# Nanobody substitutions against a spore germination immunoglobulin-like domain

The target is the bacterial spore germination immunoglobulin-like domain-containing protein from Solirubrobacter ginsenosidimutans.

Target sequence: MLRVTVAAPVKLKTNRSSTRNKRSIKFTGSVPGAPKDARARVDLQAWAGRWVTFASATVRNGAFASSYTFTRTFSPTTYRFRAVLPSDPDFPYAAGKSREVHVRVRP

Starting nanobody, numbered sequentially along the chain: QVQLVESGGGLVQAGGSLRLSCAASGSISPFTSIGWYRQAPGKQRELVAAILPGMSPNYADSVKGRFTLSRDNAKNTVYLQMNSLKPEDTAVYYCNVVNDEEYWGQGTQVTVSS

Predicted starting complex, target first:
């Protein structure tokens, strides 16, 4: 018997797959199947030897967004990102995580 | 192996300031990321501030302009300066650092009274 929880995964995308230092990217995403009036926190993570939370966003109407500005990319670098919906007793979905999104940043 | 010792927590009135410290010990590789996270009773652990490789320092919206993450490489110490404290900042604060491995402090309690 499967756990009775949210069936849809967290989805994450960025408005660009490449950019330059001192420029921003926009993260957008969704939690498919979330009730329109439910709210939850999504953690944005980047790979730094382990997944480390560097930002968070609120899910509203099943969607979330966040912006991030690169200021210390001094050589071409590909960053690995994902979004995580932690377990939350006030949100009716199990914990989940998105696929990775990669962004190449040039100085 | 890195051992983390956290300090600087305690009880403070709303509007006050605290400076949390997280001292790393032993022979260690340079940290690739540093950060502070907090957990209030009955809540999930949440980001306060972090610096990751090649990225700008980033802060939770609820603390921007009030908290400042910094480090002193000569002392292998990470700091969180917390100004204009509010009762909503009450939580256990955890230091996190990464190099070849990930390390967490044991946590330090911060309590902000009205």
């Amino acid at each position: 018997m499967l756990r009775v929880t949210v069936a849809a995964p967290v989805k994450l995308k960025t408005n660009r797959s490449s950019t330059r230092n001192k420029r921003s990217i926009k993260f957008t995403g969704s939690v498919p199947g979330a009730p329109k009036d439910a709210r939850a926190r999504v953690d944005l993570q980047a790979w730094a030897g382990r997944w480390v939370t560097f930002a968070s966003a609120t899910v509203r109407n099943g969607a979330f967004a966040s912006s991030y500005t690169f200021t210390r990319t001094f050589s071409p670098t590909t960053y690995r990102f994902r979004a995580v919906l932690p377990s939350d007793p006030d949100f009716p979905y199990a914990a989940g995580k998105s696929r990775e999104v990669h962004v190449r940043v040039r100085p | 192996q890195v051992q983390l010792v956290e300090s600087g927590g305690g009880l403070v009135q709303a509007g006050g300031s605290l400076r949390l410290s997280c001292a790393a010990s032993g022979s260690i590789s340079p940290f690739t990321s540093i950060g502070w996270y907090r957990q209030a009773p009955g809540k999930q652990r949440e980001l306060v501030a972090a610096i990751l490789p090649g990225m700008s320092p980033n802060y939770a919206d609820s603390v921007k302009g009030r908290f400042t993450l910094s480090r002193d490489n000569a002392k292998n110490t990470v700091y969180l300066q917390m100004n204009s404290l509010k009762p909503e900042d009450t939580a256990v604060y955890y230091c996190n650092v990464v190099n070849d491995e990930e390390y967490w402090g044991q946590g330090t309690q911060v309590t902000v009274s009205s």

All structures and binding outcomes here are computed predictions, not measurements.

## T32S

Q: Binder T32, in CDR1, only grazes target A48. Would dropping T32S from the panel mean missing a better binder?

A: No, it is predicted to bind about the same, so the starting design remains the current lead. Serine makes no lasting target contact, and binder Y37 and Q44 lose their packing against target T53 and D88. Threonine's methyl group seems to contribute little.

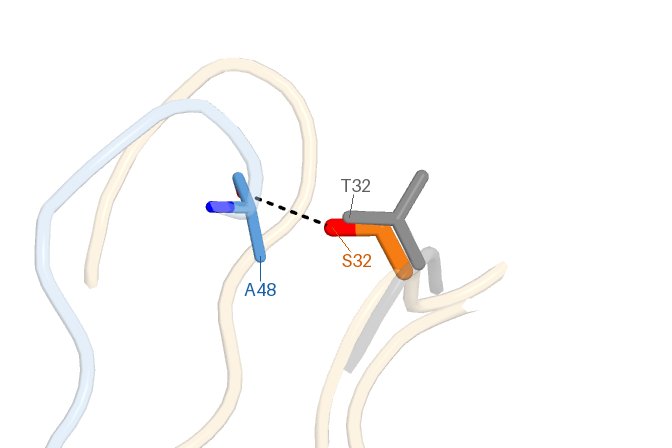
T32S near target A48, with the old side chain gray, the new one orange and target residues blue. Dashes in these pictures mark polar contacts in a single prediction; a bond that most other predictions lack is treated as absent in the text.

## V98F

Q: Binder V98, in CDR3, lightly brushes target A48 and V52. Does V98F improve recognition of the target?

A: Yes, predicted recognition improves, and this variant becomes the current lead. Phenylalanine rests against target G49 and R50. Elsewhere, binder N58 gains contact with target Y68, while binder Q44 loses target D88. A longer nonpolar side chain probably reaches surface that valine cannot.

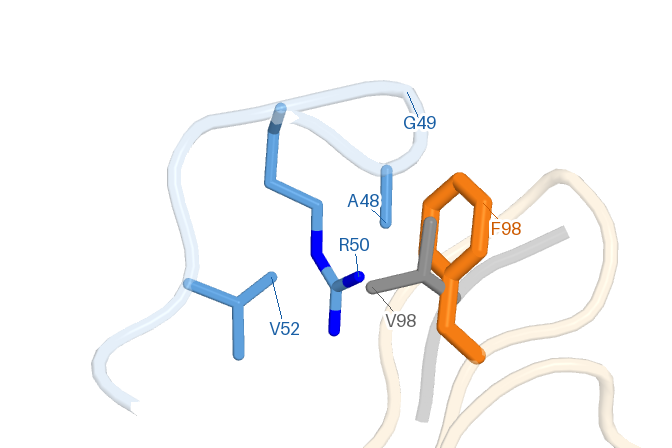
V98F with target A48, G49, R50 and V52.

## L52V

Q: Binder L52, in CDR2, nestles against target A46, A48, V52 and F54. Does L52V damage binding?

A: It does; predicted binding suffers, and the variant cannot be placed reliably on the target. Valine is shorter and branches closer to the backbone, so it may fill this hydrophobic patch less well. Leucine stays.

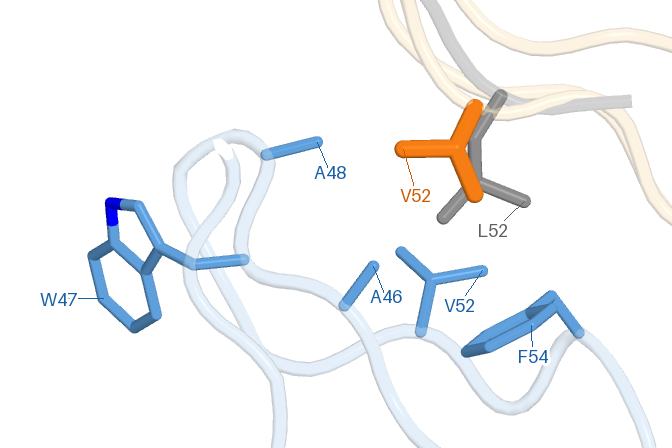
L52V with target A46, W47, A48, V52 and F54.

## D100K

Q: Binder D100, in CDR3, has no persistent contact with the target. Does D100K retain less affinity than the current lead?

A: Yes, it is predicted to retain far less, and no dependable binding arrangement emerges. Direct contacts do not explain this. Reversing the charge might disturb CDR3 or disfavor approach to an arginine-rich target, but that is conjecture. Aspartate stays.

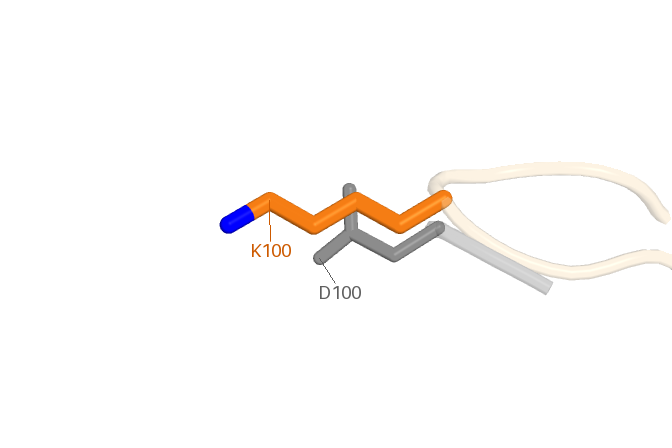
D100K, with no target residue close enough to be drawn.

## F98R

Q: Binder F98 lies against target G49 and R50. If I leave F98R out of the panel, do I miss a better binder?

A: No, drop it; predicted binding declines sharply, and the variant's position on the target is uncertain. Arginine would put a positive charge beside target R50, so repulsion is a plausible cause.

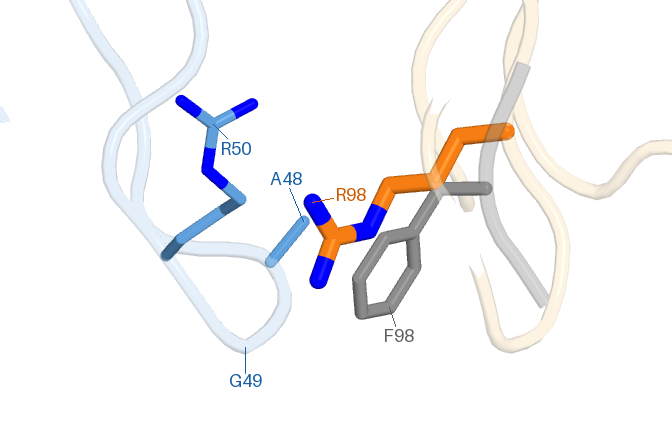
F98R with target A48, G49 and R50.

## N58E

Q: Binder N58, in CDR2, hydrogen-bonds to the backbone of target F54 and touches target Y68. Does N58E confer better recognition?

A: No, predicted recognition is far worse, with no convincing model of the complex. Glutamate is longer, charged and unable to donate a side-chain hydrogen bond, so it may be hard to accommodate against the target's strands.

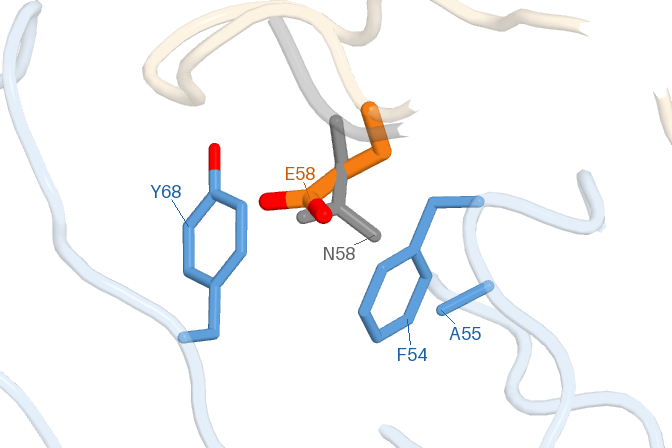
N58E with target F54, A55 and Y68.

## N58G

Q: N58G removes the binder side chain that bonds to the backbone of target F54 and contacts target Y68. Does this damage binding?

A: It doesn't; predicted binding improves greatly, and the current lead now carries N58G+V98F. Glycine itself only skims target F54 and Y68. However, binder Y59 gains backbone-to-backbone hydrogen bonds with target F54 and S56, and binder E46 forms a salt bridge with target R41. Binder Y37 and R45 lose their hydrogen bonds to target T53 and R41, and binder F98 loses target G49.

Removing the side chain probably lets the two backbones approach and pair, as strands do in a sheet. A residue can make a hydrogen bond and still obstruct a better arrangement.

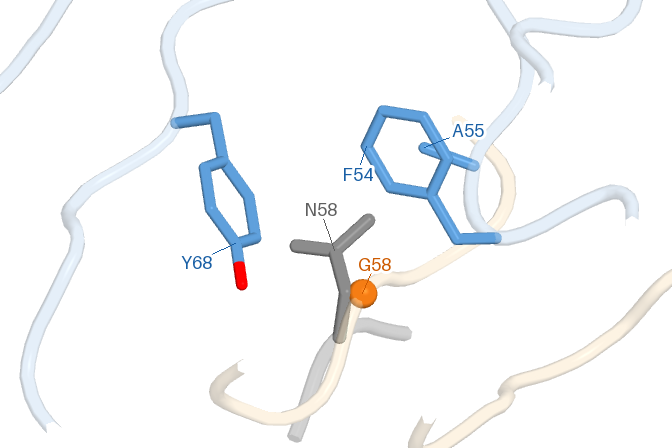
N58G with target F54, A55 and Y68.

## Y59L

Q: Binder Y59, in CDR2, pairs through its backbone with target F54 and S56. Does Y59L retain less affinity than the current lead?

A: Yes, its predicted affinity is lower, so tyrosine stays. Leucine keeps the same backbone bonds, so the contacts do not account for the decline. The tyrosine ring may help support the nanobody's own strand.

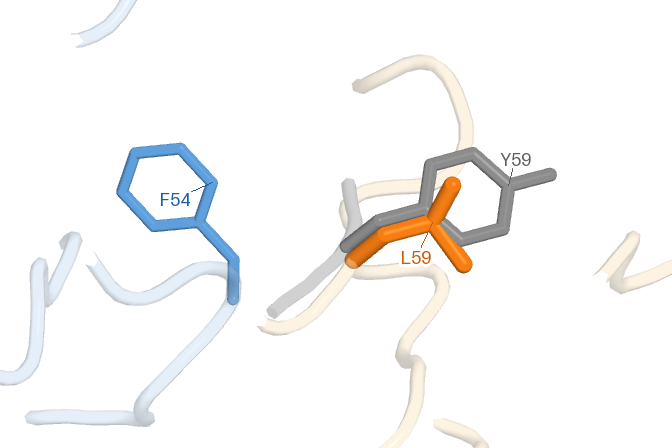
Y59L beside target F54.

## L52F

Q: In the current lead, binder L52 touches target A46, V52 and F54. I'm tempted to skip L52F; would I overlook a better binder?

A: No, skip it; modelled binding declines. Phenylalanine contacts target A46, W47, A48, V52 and Y79, but not F54. Binder F98 gains target V52, while binder D61 loses its backbone hydrogen bond to target S56. The ring seems to spread across more surface at the expense of leucine's fit.

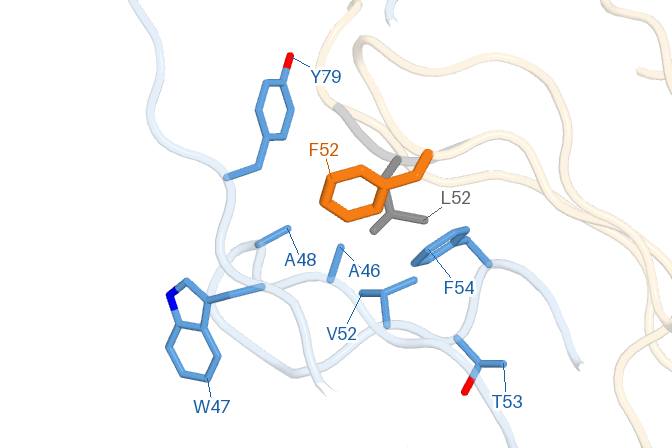
L52F with target A46, W47, A48, V52, T53, F54 and Y79.

## L52K

Q: L52K puts lysine where the binder's leucine meets target A46, V52 and F54. Does recognition improve?

A: No, predicted recognition worsens greatly, and no reliable placement is found. Burying a charged amine among these nonpolar side chains would probably cost hydration with little in return.

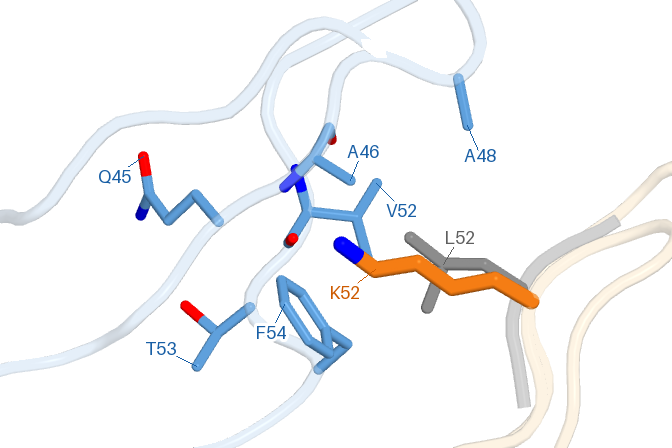
L52K laid onto the earlier design's pose, with target Q45, A46, A48, V52, T53 and F54.

## L52Y

Q: L52Y offers a hydroxyl-bearing ring in place of the binder's leucine against target A46, V52 and F54. Does it harm binding?

A: It does; predicted binding suffers badly, and leucine stays. Tyrosine touches the same target residues as phenylalanine and hydrogen-bonds to the backbone of target W47. Binder D61 also gains a bond to the backbone of target T58. Both rings lose target F54, which suggests that shape matters more here than added bonds.

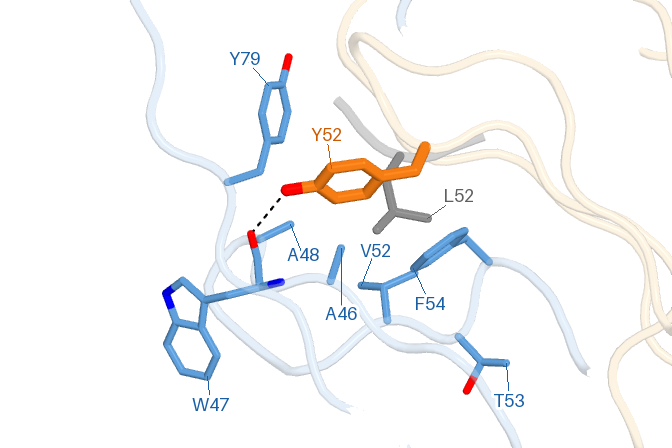
L52Y with target A46, W47, A48, V52, T53, F54 and Y79.

## S56G

Q: Binder S56, in CDR2, bonds through its backbone to target Y68, hydrogen-bonds to the backbone of target T69 and touches target T71. Does S56G retain less affinity than the current lead?

A: No, predicted affinity is about the same, and the current lead keeps serine. Glycine preserves only the backbone bond to target Y68. Serine's other contacts therefore appear dispensable.

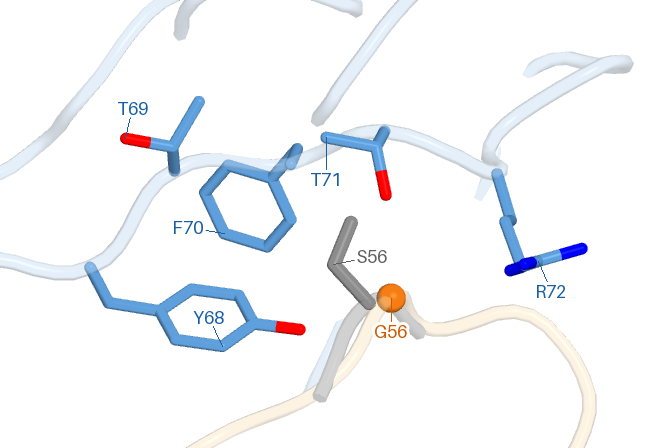
S56G with target Y68, T69, F70, T71 and R72.

## G58V

Q: Binder G58 makes only glancing contact with target F54 and Y68. Would omitting G58V mean missing a better binder?

A: No, omit it; predicted binding falls steeply, and the complex cannot be modelled with confidence. A branched side chain probably intrudes where the two backbones need to meet.

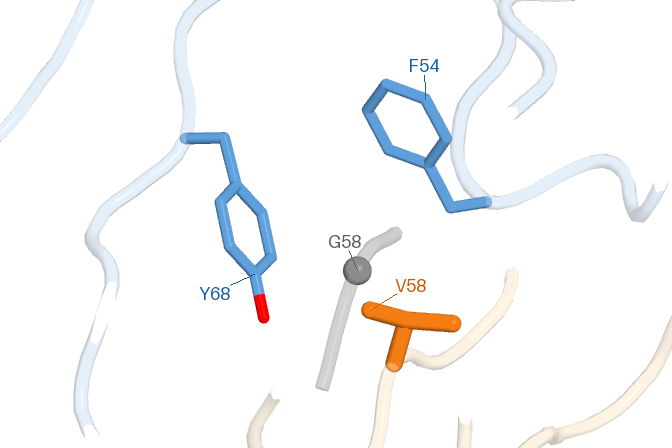
G58V with target F54 and Y68.

## S56I

Q: S56I replaces the binder's small polar residue beside target Y68, T69 and T71 with a hydrophobic one. Does it confer improved recognition?

A: No, predicted recognition is much worse. Isoleucine keeps the backbone bond to target Y68 and presses against target Y68, T69 and T71, while binder F98 regains target G49. The hydrogen bond to target T69 is gone, but glycine lost that harmlessly, so bulk is the likelier problem.

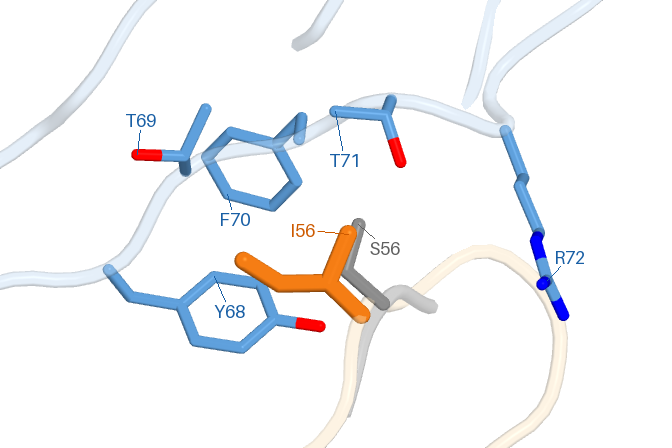
S56I with target Y68, T69, F70, T71 and R72.

## G58W

Q: G58W adds a large aromatic side chain where the binder's glycine skims target F54 and Y68. Is binding damaged?

A: It is; predicted binding suffers severely, so glycine stays. Tryptophan contacts target A55, S56 and Y68, and binder A50 gains target F54. But binder Y59 loses its backbone bonds to target F54 and S56, and binder L52 loses target A46. The ring appears to wedge the paired strands apart.

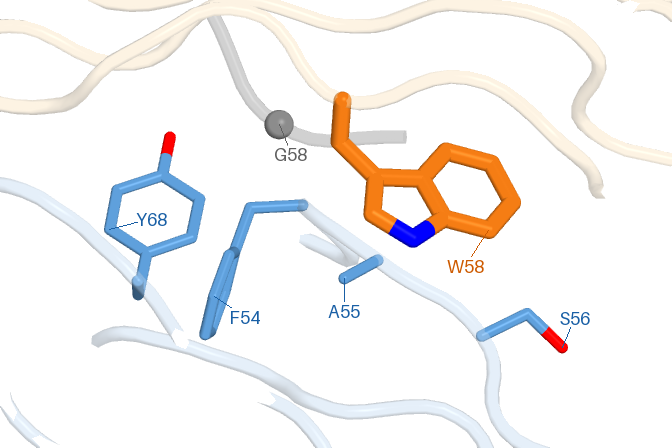
G58W with target F54, A55, S56 and Y68.

## S56R

Q: Binder S56 hydrogen-bonds with target Y68 and T69 and sits against target T71. Does S56R hold less affinity than the current lead?

A: Yes, far less by prediction, and its binding position is unresolved. As with isoleucine, size is a likely cause. Positive charge near target R72 could add to the penalty.

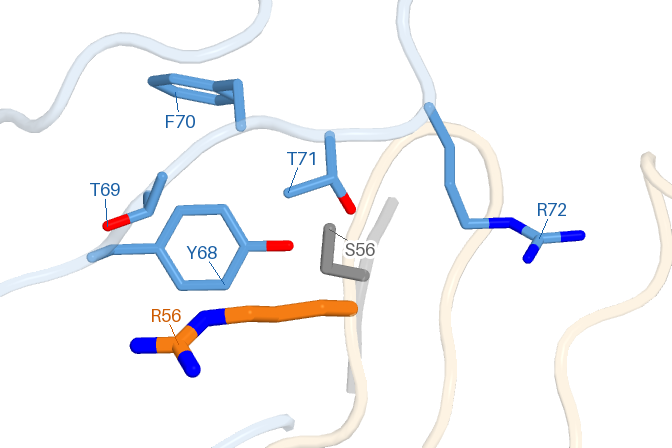
S56R with target Y68, T69, F70, T71 and R72.

## M55V

Q: Binder M55, in CDR2, sits among target A46, F54, Y68, Y79 and F81. Would I miss a better binder by dropping M55V?

A: No, drop it; predicted binding is far weaker, with no trustworthy placement on the target. Methionine's long, flexible chain can thread between aromatic rings, whereas valine probably falls short and leaves the pocket unfilled.

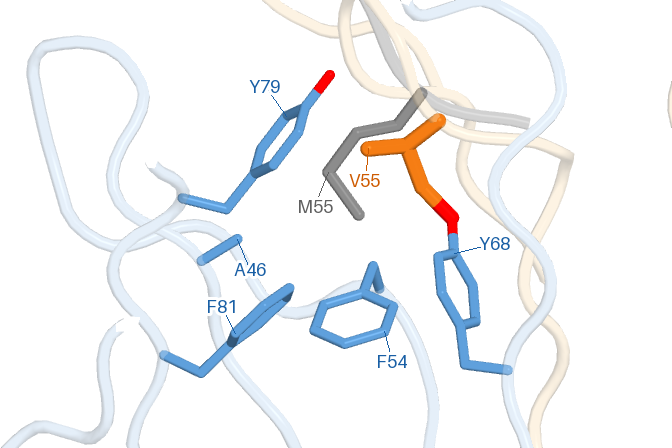
M55V with target A46, F54, Y68, Y79 and F81.

## F98L

Q: In the current lead, binder F98 leans on target R50. Does F98L improve recognition?

A: Yes, predicted recognition improves, and this variant becomes the current lead. Leucine keeps the contact with target R50. Binder L52 loses target A46, and binder D61 loses hydrogen bonds to target S56 and T58, so the contacts do not explain the gain. Leucine may simply offer enough nonpolar reach with less bulk.

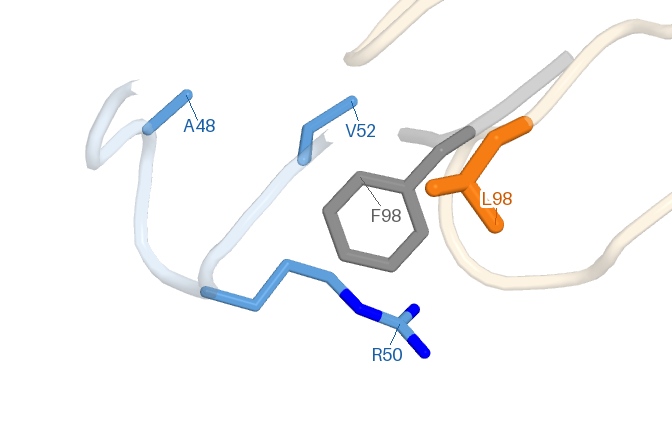
F98L with target A48, R50 and V52.

## S56W

Q: Binder S56 now bonds to target Y68 through both backbone and side chain, bonds to the backbone of target T69 and touches target T71. Does S56W damage binding?

A: It does; predicted binding suffers greatly, and no credible complex emerges. Tryptophan probably overfills the site, as the other large replacements seem to. Serine stays.

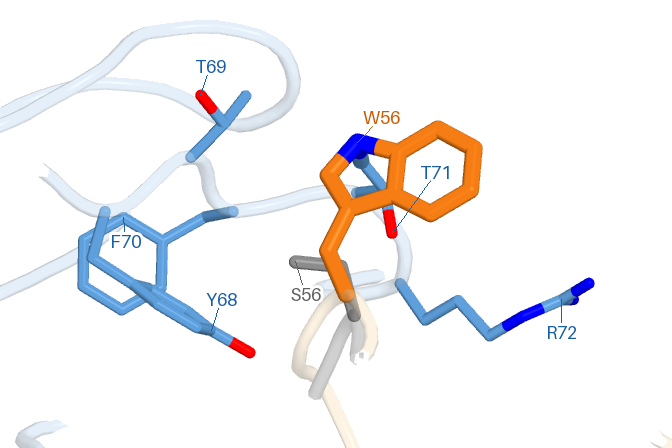
S56W with target Y68, T69, F70, T71 and R72.

## The final design

The best design carries N58G+V98L relative to the start. It is predicted to bind far better than the starting nanobody, and its interface is modelled with confidence.

Final sequence: QVQLVESGGGLVQAGGSLRLSCAASGSISPFTSIGWYRQAPGKQRELVAAILPGMSPGYADSVKGRFTLSRDNAKNTVYLQMNSLKPEDTAVYYCNVLNDEEYWGQGTQVTVSS

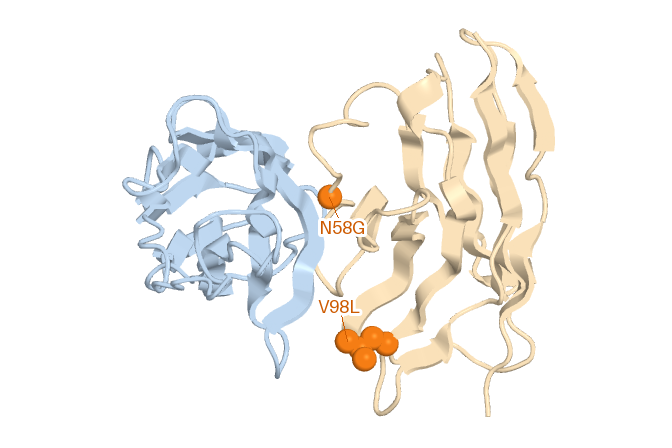
The whole final complex, with the target pale blue, the binder pale orange and side chains that differ from the start as orange spheres.

## What this target wants from a binder

The predictions favor a CDR2 that lies close along the target's strands. Glycine at binder position 58 appears to let binder Y59 pair with the backbone of target F54 and S56. Every side chain tried at 58 fares far worse than glycine, and tyrosine is preferred to leucine at 59.

They also favor well-fitted aliphatic side chains: binder M55 in the pocket of target A46, F54, Y68, Y79 and F81, and binder L52 against target V52 and F54. Avoid valine at either, and rings or lysine at 52. Binder position 56 should stay small, as serine or glycine, beside target Y68. At binder position 98, leucine does best against target R50, followed by phenylalanine. Avoid arginine there, and lysine in place of binder D100.

Binder residues left untested complete the modelled interface. E46 forms a salt bridge with target R41, L47 covers target T53, F54 and A55, G54 bonds to target Y79, D61 pairs with the backbone of target S56, and K64 bonds to target S66 and S67. Throughout, the predictions favor close fit and backbone pairing over bulk that merely adds contacts.